Engineer: The target is prefoldin subunit 2 from Tremellales: MPPNASTSTIPPKLPPDQVPVVFQRIRSEMQSLAQKIGELESEAEEHALVLNTLQPLLQTAPERTCYRLIGGVLVQRTVADVIPTLETNYSGIKEVLETLTKSYKNKDEEFVAFQRQYDIQVSPRTP

The starting binder is this nanobody: QGQLVESGGGLVQPGGSLRLSCADAGDNFALSILAWYRQAPGKERELVARIFSTGRTEYADFVKGRFTISRDNAKSTLYLQMNSLKPEDTAMYYCARIEVFRRNREYWGQGTRVTVSA

Structure prediction before any mutation:
Amino acid sequence: MPPNASTSTIPPKLPPDQVPVVFQRIRSEMQSLAQKIGELESEAEEHALVLNTLQPLLQTAPERTCYRLIGGVLVQRTVADVIPTLETNYSGIKEVLETLTKSYKNKDEEFVAFQRQYDIQVSPRTP
Amino acid sequence: QGQLVESGGGLVQPGGSLRLSCADAGDNFALSILAWYRQAPGKERELVARIFSTGRTEYADFVKGRFTISRDNAKSTLYLQMNSLKPEDTAMYYCARIEVFRRNREYWGQGTRVTVSA
Repeated sequence: MPPNASTSTIPPKLPPDQVPVVFQRIRSEMQSLAQKIGELESEAEEHALVLNTLQPLLQTAPERTCYRLIGGVLVQRTVADVIPTLETNYSGIKEVLETLTKSYKNKDEEFVAFQRQYDIQVSPRTP
Repeated sequence: QGQLVESGGGLVQPGGSLRLSCADAGDNFALSILAWYRQAPGKERELVARIFSTGRTEYADFVKGRFTISRDNAKSTLYLQMNSLKPEDTAMYYCARIEVFRRNREYWGQGTRVTVSA
């Protein structure tokens, strides 16, 4: 059951041989955004896991030794030193995710509008 | 790549104001966390203010509403408006950028000197 095809908006219509080119560009941009979002979601999950492990220690063992990889070098730190840095970095990742998610939603709306304008069906085709 | 240049420091009397600027030649300014740090002689470098990609800000407790961090993404420039300056604010001021897409790699400027004295 392959995807569909197809032959209307305020902007002028594209020439028929340009419709597949623009369609693939929009899809490629959405795929790139989805990949970036997925990578950052994985990094955010890693930060959250580490923070969940370390935050209880701030109350009980703030001077406990832990190690952090910085620029490929393992650096000795304490729990009290590491937690604020991880919290800052985690917040930064989440805020970029917010921005990229909004960009993805905007691009998805562009994609849906494009499909409607050119009546694109779920069948494979070559111009 | 990641070249940061601070300016706007100088000598000012207590109660005065200065506006620091940090020009950034790096690529991902708009998505980066940006910050101002300071270091007084014989002291460790300390955070003054931070601004996230969303525009959300965080300030050190000693700022107490006297300083305002802001960013202009169109000009790739970070600012620190410093009002009601005190002799305790005398320090080298550094801008920093943290690139989220480069595993939170930190980039630092060379600093601009602020001296507050009568």

How does it sit on the target?

Analyst: It has no reliably predicted placement. All structures and binding outcomes here are computed, not measured. Each candidate is compared with the template, the best design so far, and residues are numbered sequentially along each chain, not by an antibody scheme.

Engineer: Does S53Y, in the binder's CDR2, enhance binding?

Analyst: No, it reduces predicted binding. A small hydroxyl side chain becomes a bulky aromatic one, but neither design is placed firmly enough to explain the loss.

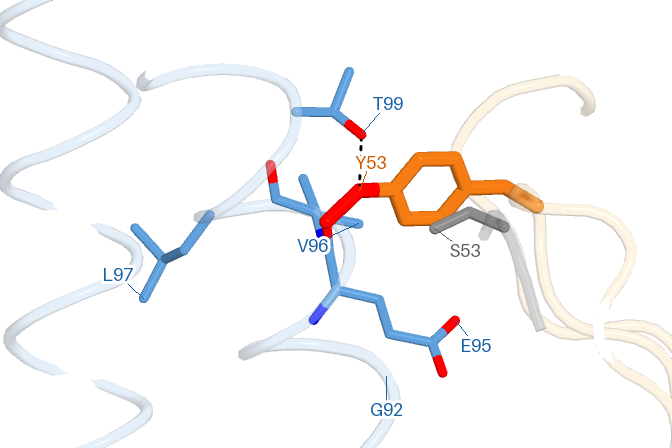
Binder edit S53Y, old side chain gray and new orange, with target residues including E95, V96 and T99 in blue. Only one of the repeated predictions is pictured each time, with dashes for its possible hydrogen bonds; the discussion ignores those that don't recur across predictions.

Engineer: Is F52L, next door, bad news for binding?

Analyst: Yes, the prediction is worse. Leucine stays hydrophobic but gives up the aromatic ring. With both poses uncertain, no particular contact can be blamed.

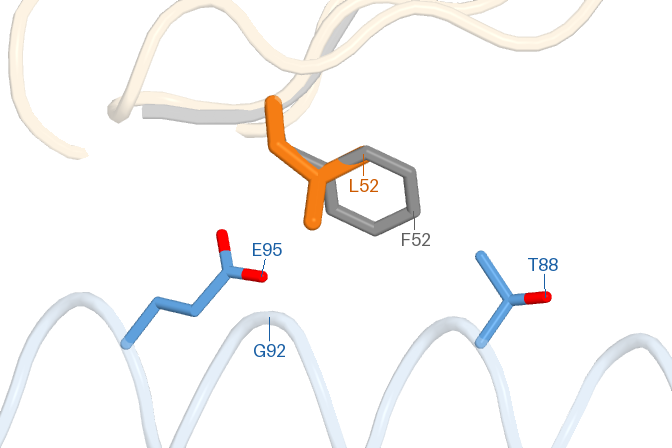
F52L near target T88, G92 and E95, with the old binder laid onto the new pose.

Engineer: Is binding worse or better with V100R, in CDR3?

Analyst: Worse, as modelled. A compact hydrophobic side chain becomes long and positively charged, though there are no dependable contacts to compare.

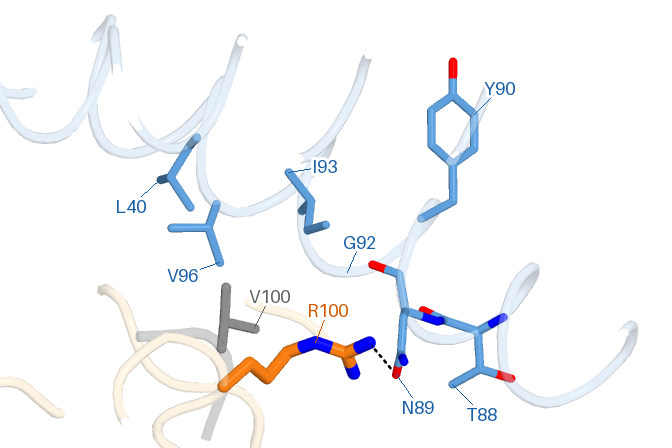
V100R with target residues including G92, I93 and V96.

Engineer: Is binding lower or higher after F52I?

Analyst: Predicted binding is lower, and placement remains uncertain. Both aliphatic replacements lose ground, suggesting that hydrophobicity alone is insufficient here.

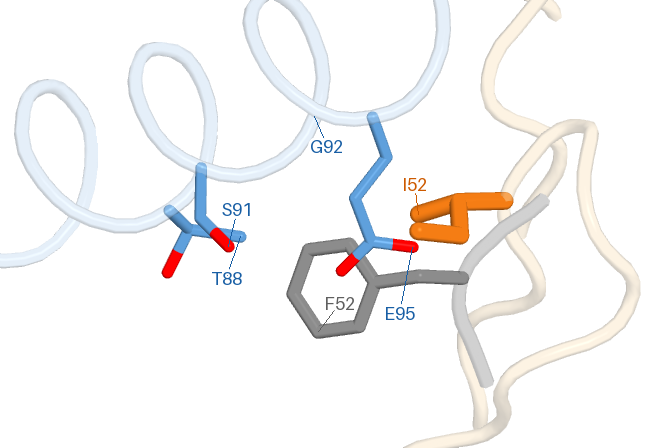
F52I with target T88, S91, G92 and E95.

Engineer: Does T54S, in CDR2, enhance binding?

Analyst: Yes, it enhances predicted binding, and this candidate becomes the template. The binder now has a well-defined pose, with its S54 hydrogen bonding to and resting against target E95. Serine keeps threonine's hydroxyl but lacks its methyl group, which may let it fit closer to the helix.

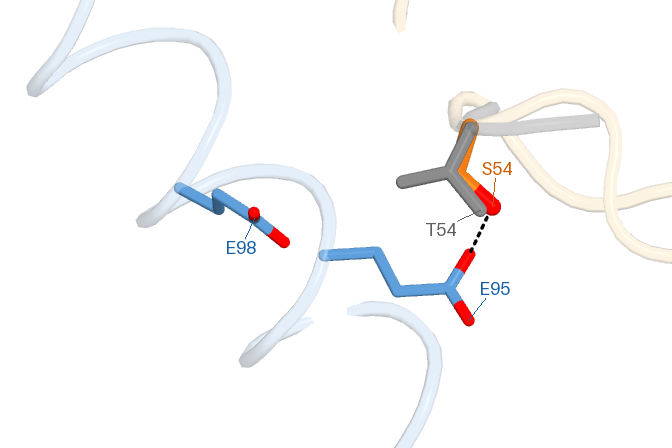
T54S with target E95 and E98.

Engineer: Is F52Y bad news for this new template?

Analyst: Neither good nor bad: predicted binding is about the same, so the template keeps F52. Either ring lies against target T88, S91, G92 and E95. The added hydroxyl seems tolerated, although binder R56 loses its hydrogen bond to target S91.

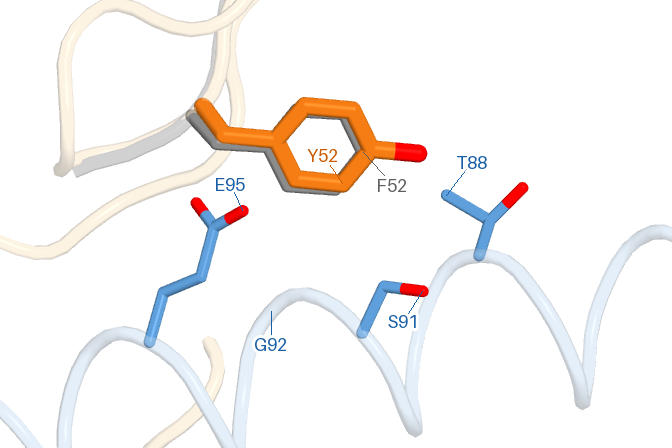
F52Y with target T88, S91, G92 and E95.

Engineer: Is binding worse or better with R56N, also in CDR2?

Analyst: It is predicted to be worse. Binder R56 hydrogen bonds to target S91 and forms a salt bridge with target E95. Asparagine is neutral and probably too short to span both, and the pose becomes uncertain.

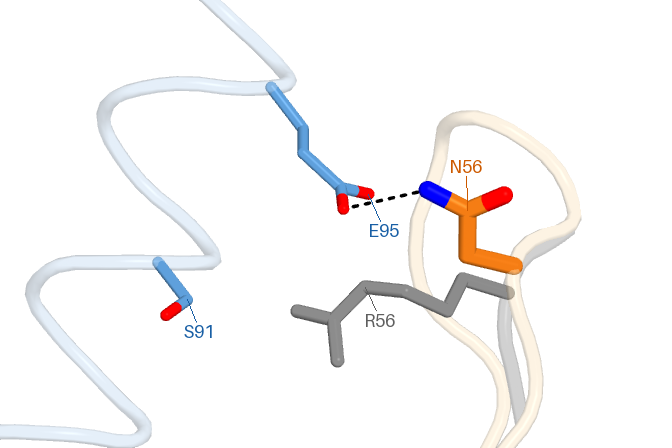
R56N with target S91 and E95.

Engineer: Is binding lower or higher after I33F, in CDR1?

Analyst: Much lower, by prediction. Binder I33 nestles against target T88 and G92, where glycine leaves the helix backbone exposed. A phenyl ring may be too large for that close fit, and the candidate has no settled placement.

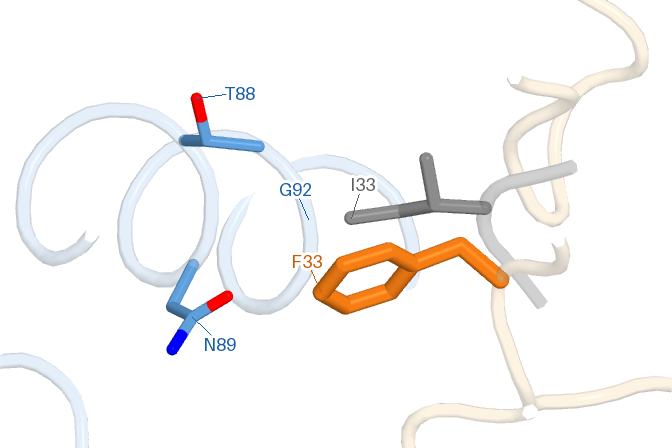
I33F with target T88, N89 and G92.

Engineer: Does I33Q enhance binding?

Analyst: No, it sharply reduces computed binding, with no reliable pose. Glutamine brings a polar amide to where isoleucine meets target T88 and G92. Taken with phenylalanine, this suggests that both shape and nonpolar character matter.

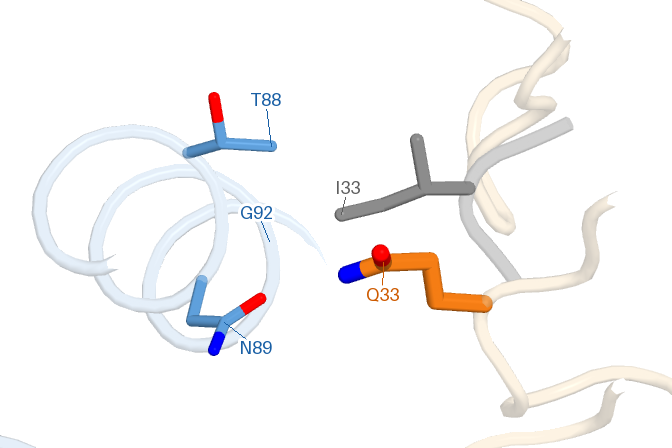
I33Q with target T88, N89 and G92.

Engineer: Is F52H bad news for binding?

Analyst: Yes, very bad news in the prediction. The template's phenyl ring covers the target helix from T88 to E95, whereas this candidate cannot be placed with confidence. Histidine is aromatic too, but perhaps too small and polar to substitute.

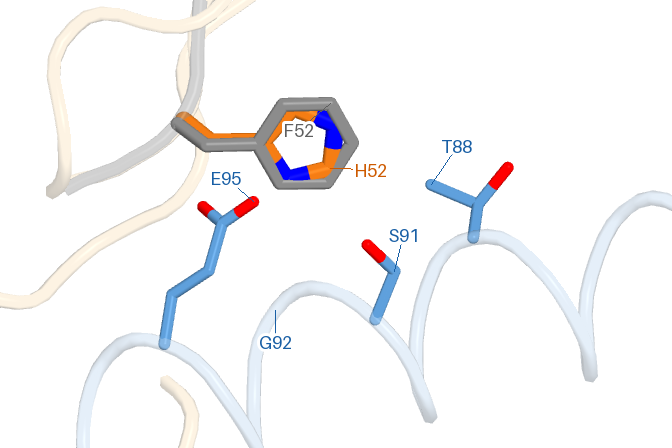
F52H with target T88, S91, G92 and E95.

Engineer: Is binding worse or better with R56W?

Analyst: Far worse, as computed, and the pose is unresolved. Tryptophan cannot reproduce arginine's salt bridge to target E95. Both neutral replacements fare poorly, which points to a need for charge and flexible reach.

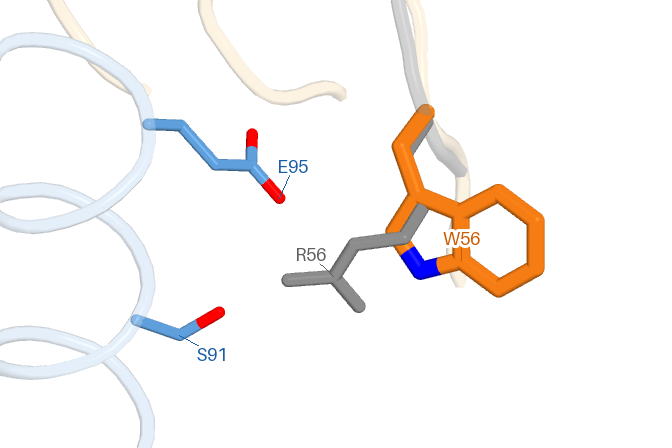
R56W laid onto the template's pose, with target S91 and E95.

Engineer: Is binding lower or higher after N104R, in CDR3?

Analyst: Predicted binding is far lower. Binder N104 sits against target N89, while the arginine candidate has no clear placement. Crowding or repulsion from nearby target R68 is possible, but neither is established.

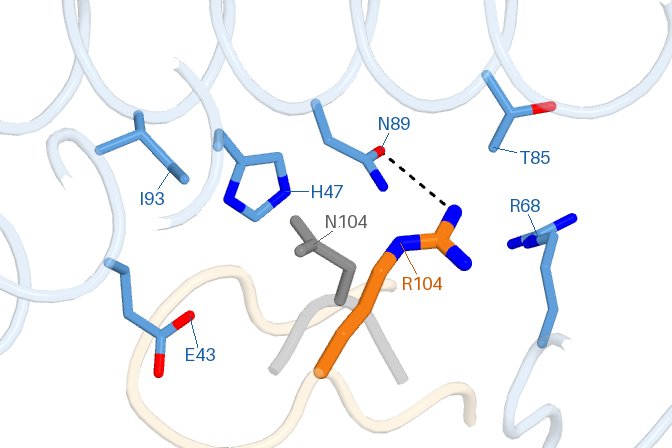
N104R with target residues including E43, H47, R68 and N89.

Engineer: Does S53R enhance binding?

Analyst: No, modelled binding drops steeply, and the pose is no longer dependable. Binder S53 only grazes target E95, V96 and T99. Since tyrosine also does worse in the starting design, there may be little room for a large side chain.

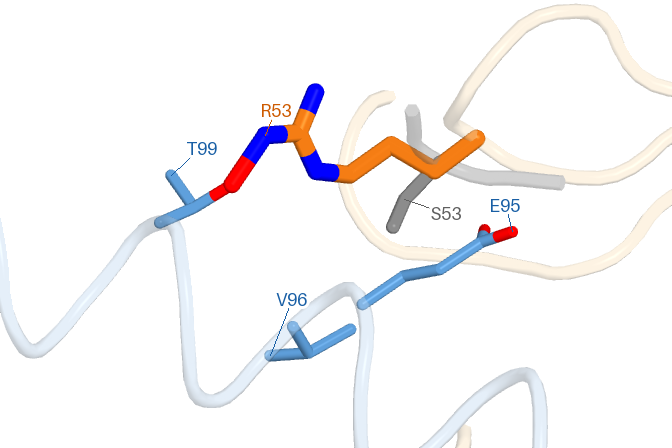
S53R with target E95, V96 and T99.

Engineer: Is R103S, in CDR3, bad news for binding?

Analyst: Yes, binding is expected to weaken. Binder R103 makes a salt bridge with target E46 in the template. Short, neutral serine cannot, which may account for both the decline and the uncertain placement.

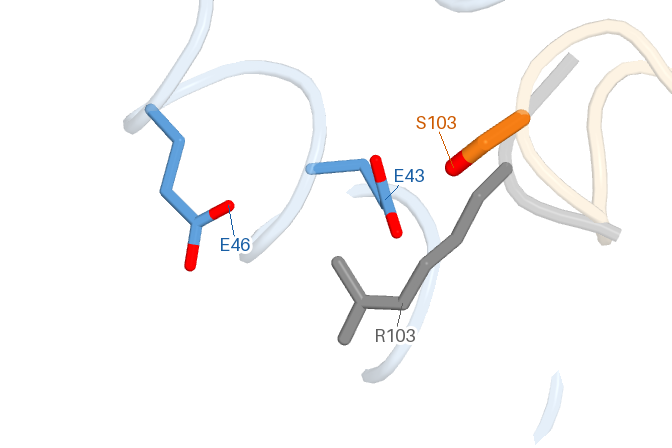
R103S with target E43 and E46.

Engineer: Is binding worse or better with L31I, in CDR1?

Analyst: Much worse in the prediction. Binder L31 leans on target V96, and the isoleucine candidate lacks a trustworthy pose. The side chains are isomers, so branching nearer the backbone may disturb the packing or the loop's shape.

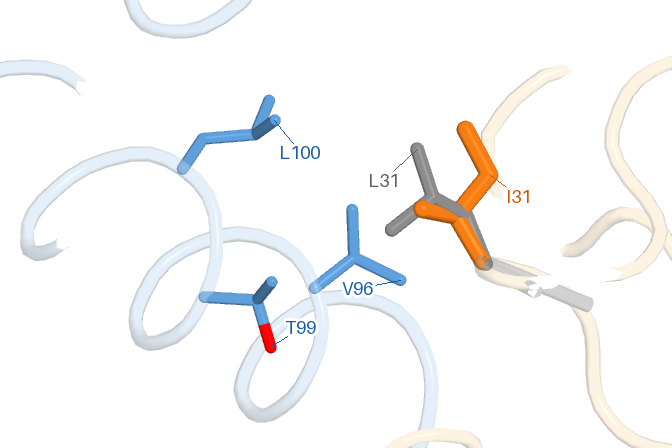
L31I laid onto the template's pose, with target V96, T99 and L100.

Engineer: Is binding lower or higher after E99D, in CDR3?

Analyst: Higher, as predicted, so E99D joins T54S in the template. Neither glutamate nor aspartate holds a steady contact with the target, so contacts do not explain the gain. The same charge on a shorter side chain might favor a useful loop conformation.

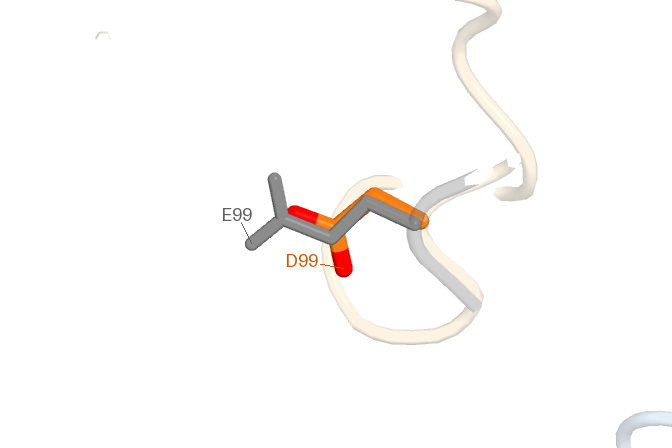
E99D, with no target residue close enough to be drawn.

Engineer: Does F52R enhance binding?

Analyst: No, it greatly reduces predicted binding. In this template, binder F52 lies against target T88, G92 and E95, while arginine leaves the pose in doubt. Even with that glutamate nearby, a flexible positive side chain seems a poor substitute for a flat ring.

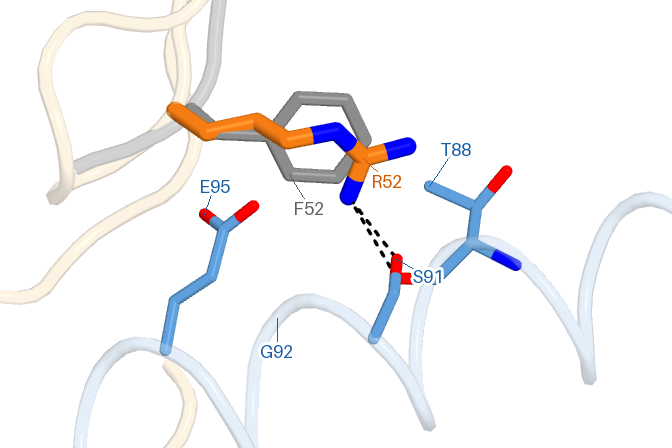
F52R with target T88, S91, G92 and E95.

Engineer: Is F101M, in CDR3, bad news for binding?

Analyst: No, it is very good news: predicted binding is far better, and the edit is kept. Binder F101 contacts target K36, L40, V96 and L100. Methionine retains the packing with K36 and L100 and adds a backbone hydrogen bond to K36, while binder V100 gains contact with target G92. The flexible side chain may let the loop settle more closely, even though it touches fewer residues itself.

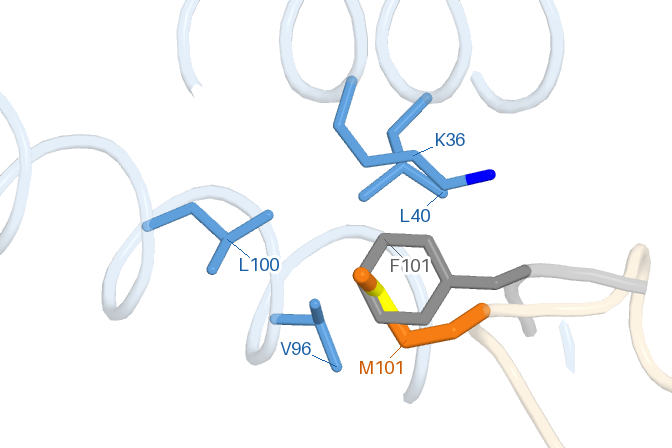
F101M with target K36, L40, V96 and L100.

Engineer: Which design ranks best overall?

Analyst: The one carrying T54S, E99D and F101M, with a confidently modelled interface and far better predicted binding than the start: QGQLVESGGGLVQPGGSLRLSCADAGDNFALSILAWYRQAPGKERELVARIFSSGRTEYADFVKGRFTISRDNAKSTLYLQMNSLKPEDTAMYYCARIDVMRRNREYWGQGTRVTVSA

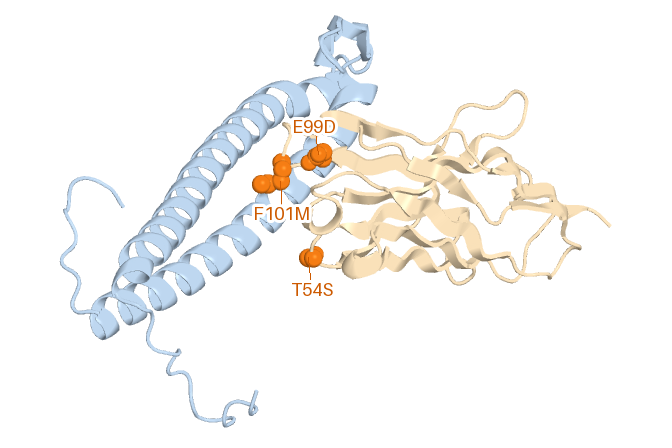
The whole final complex, target pale blue and binder pale orange, with the side chains changed by T54S, E99D and F101M as orange spheres.

Engineer: What does this target want from a binder?

Analyst: The predictions favor close nonpolar packing along the target helix from T88 to L100. On the binder, that means leucine at 31, isoleucine at 33, valine at 100 and a six-membered aromatic ring at 52, with flexible methionine at 101 reaching target K36 and L100.

They also favor polar partners around that core. Target E95 takes hydrogen bonds from binder S54 and a salt bridge from binder R56. Binder R50 and N104 rest against target T88 and N89 respectively, and binder E106 pairs with target R68, though no edit probes R50 or E106. Aspartate is preferred at binder 99, and arginine over serine at 103, although neither makes a steady contact in the final interface.

The changes to avoid in the binder, by these predictions, are bulk at 53, loss of charge at 56, arginine at 100 or 104, and aliphatic residues, histidine or arginine at 52. Phenylalanine and glutamine are both disfavored at 33, and at 31 even a shift in branching is costly.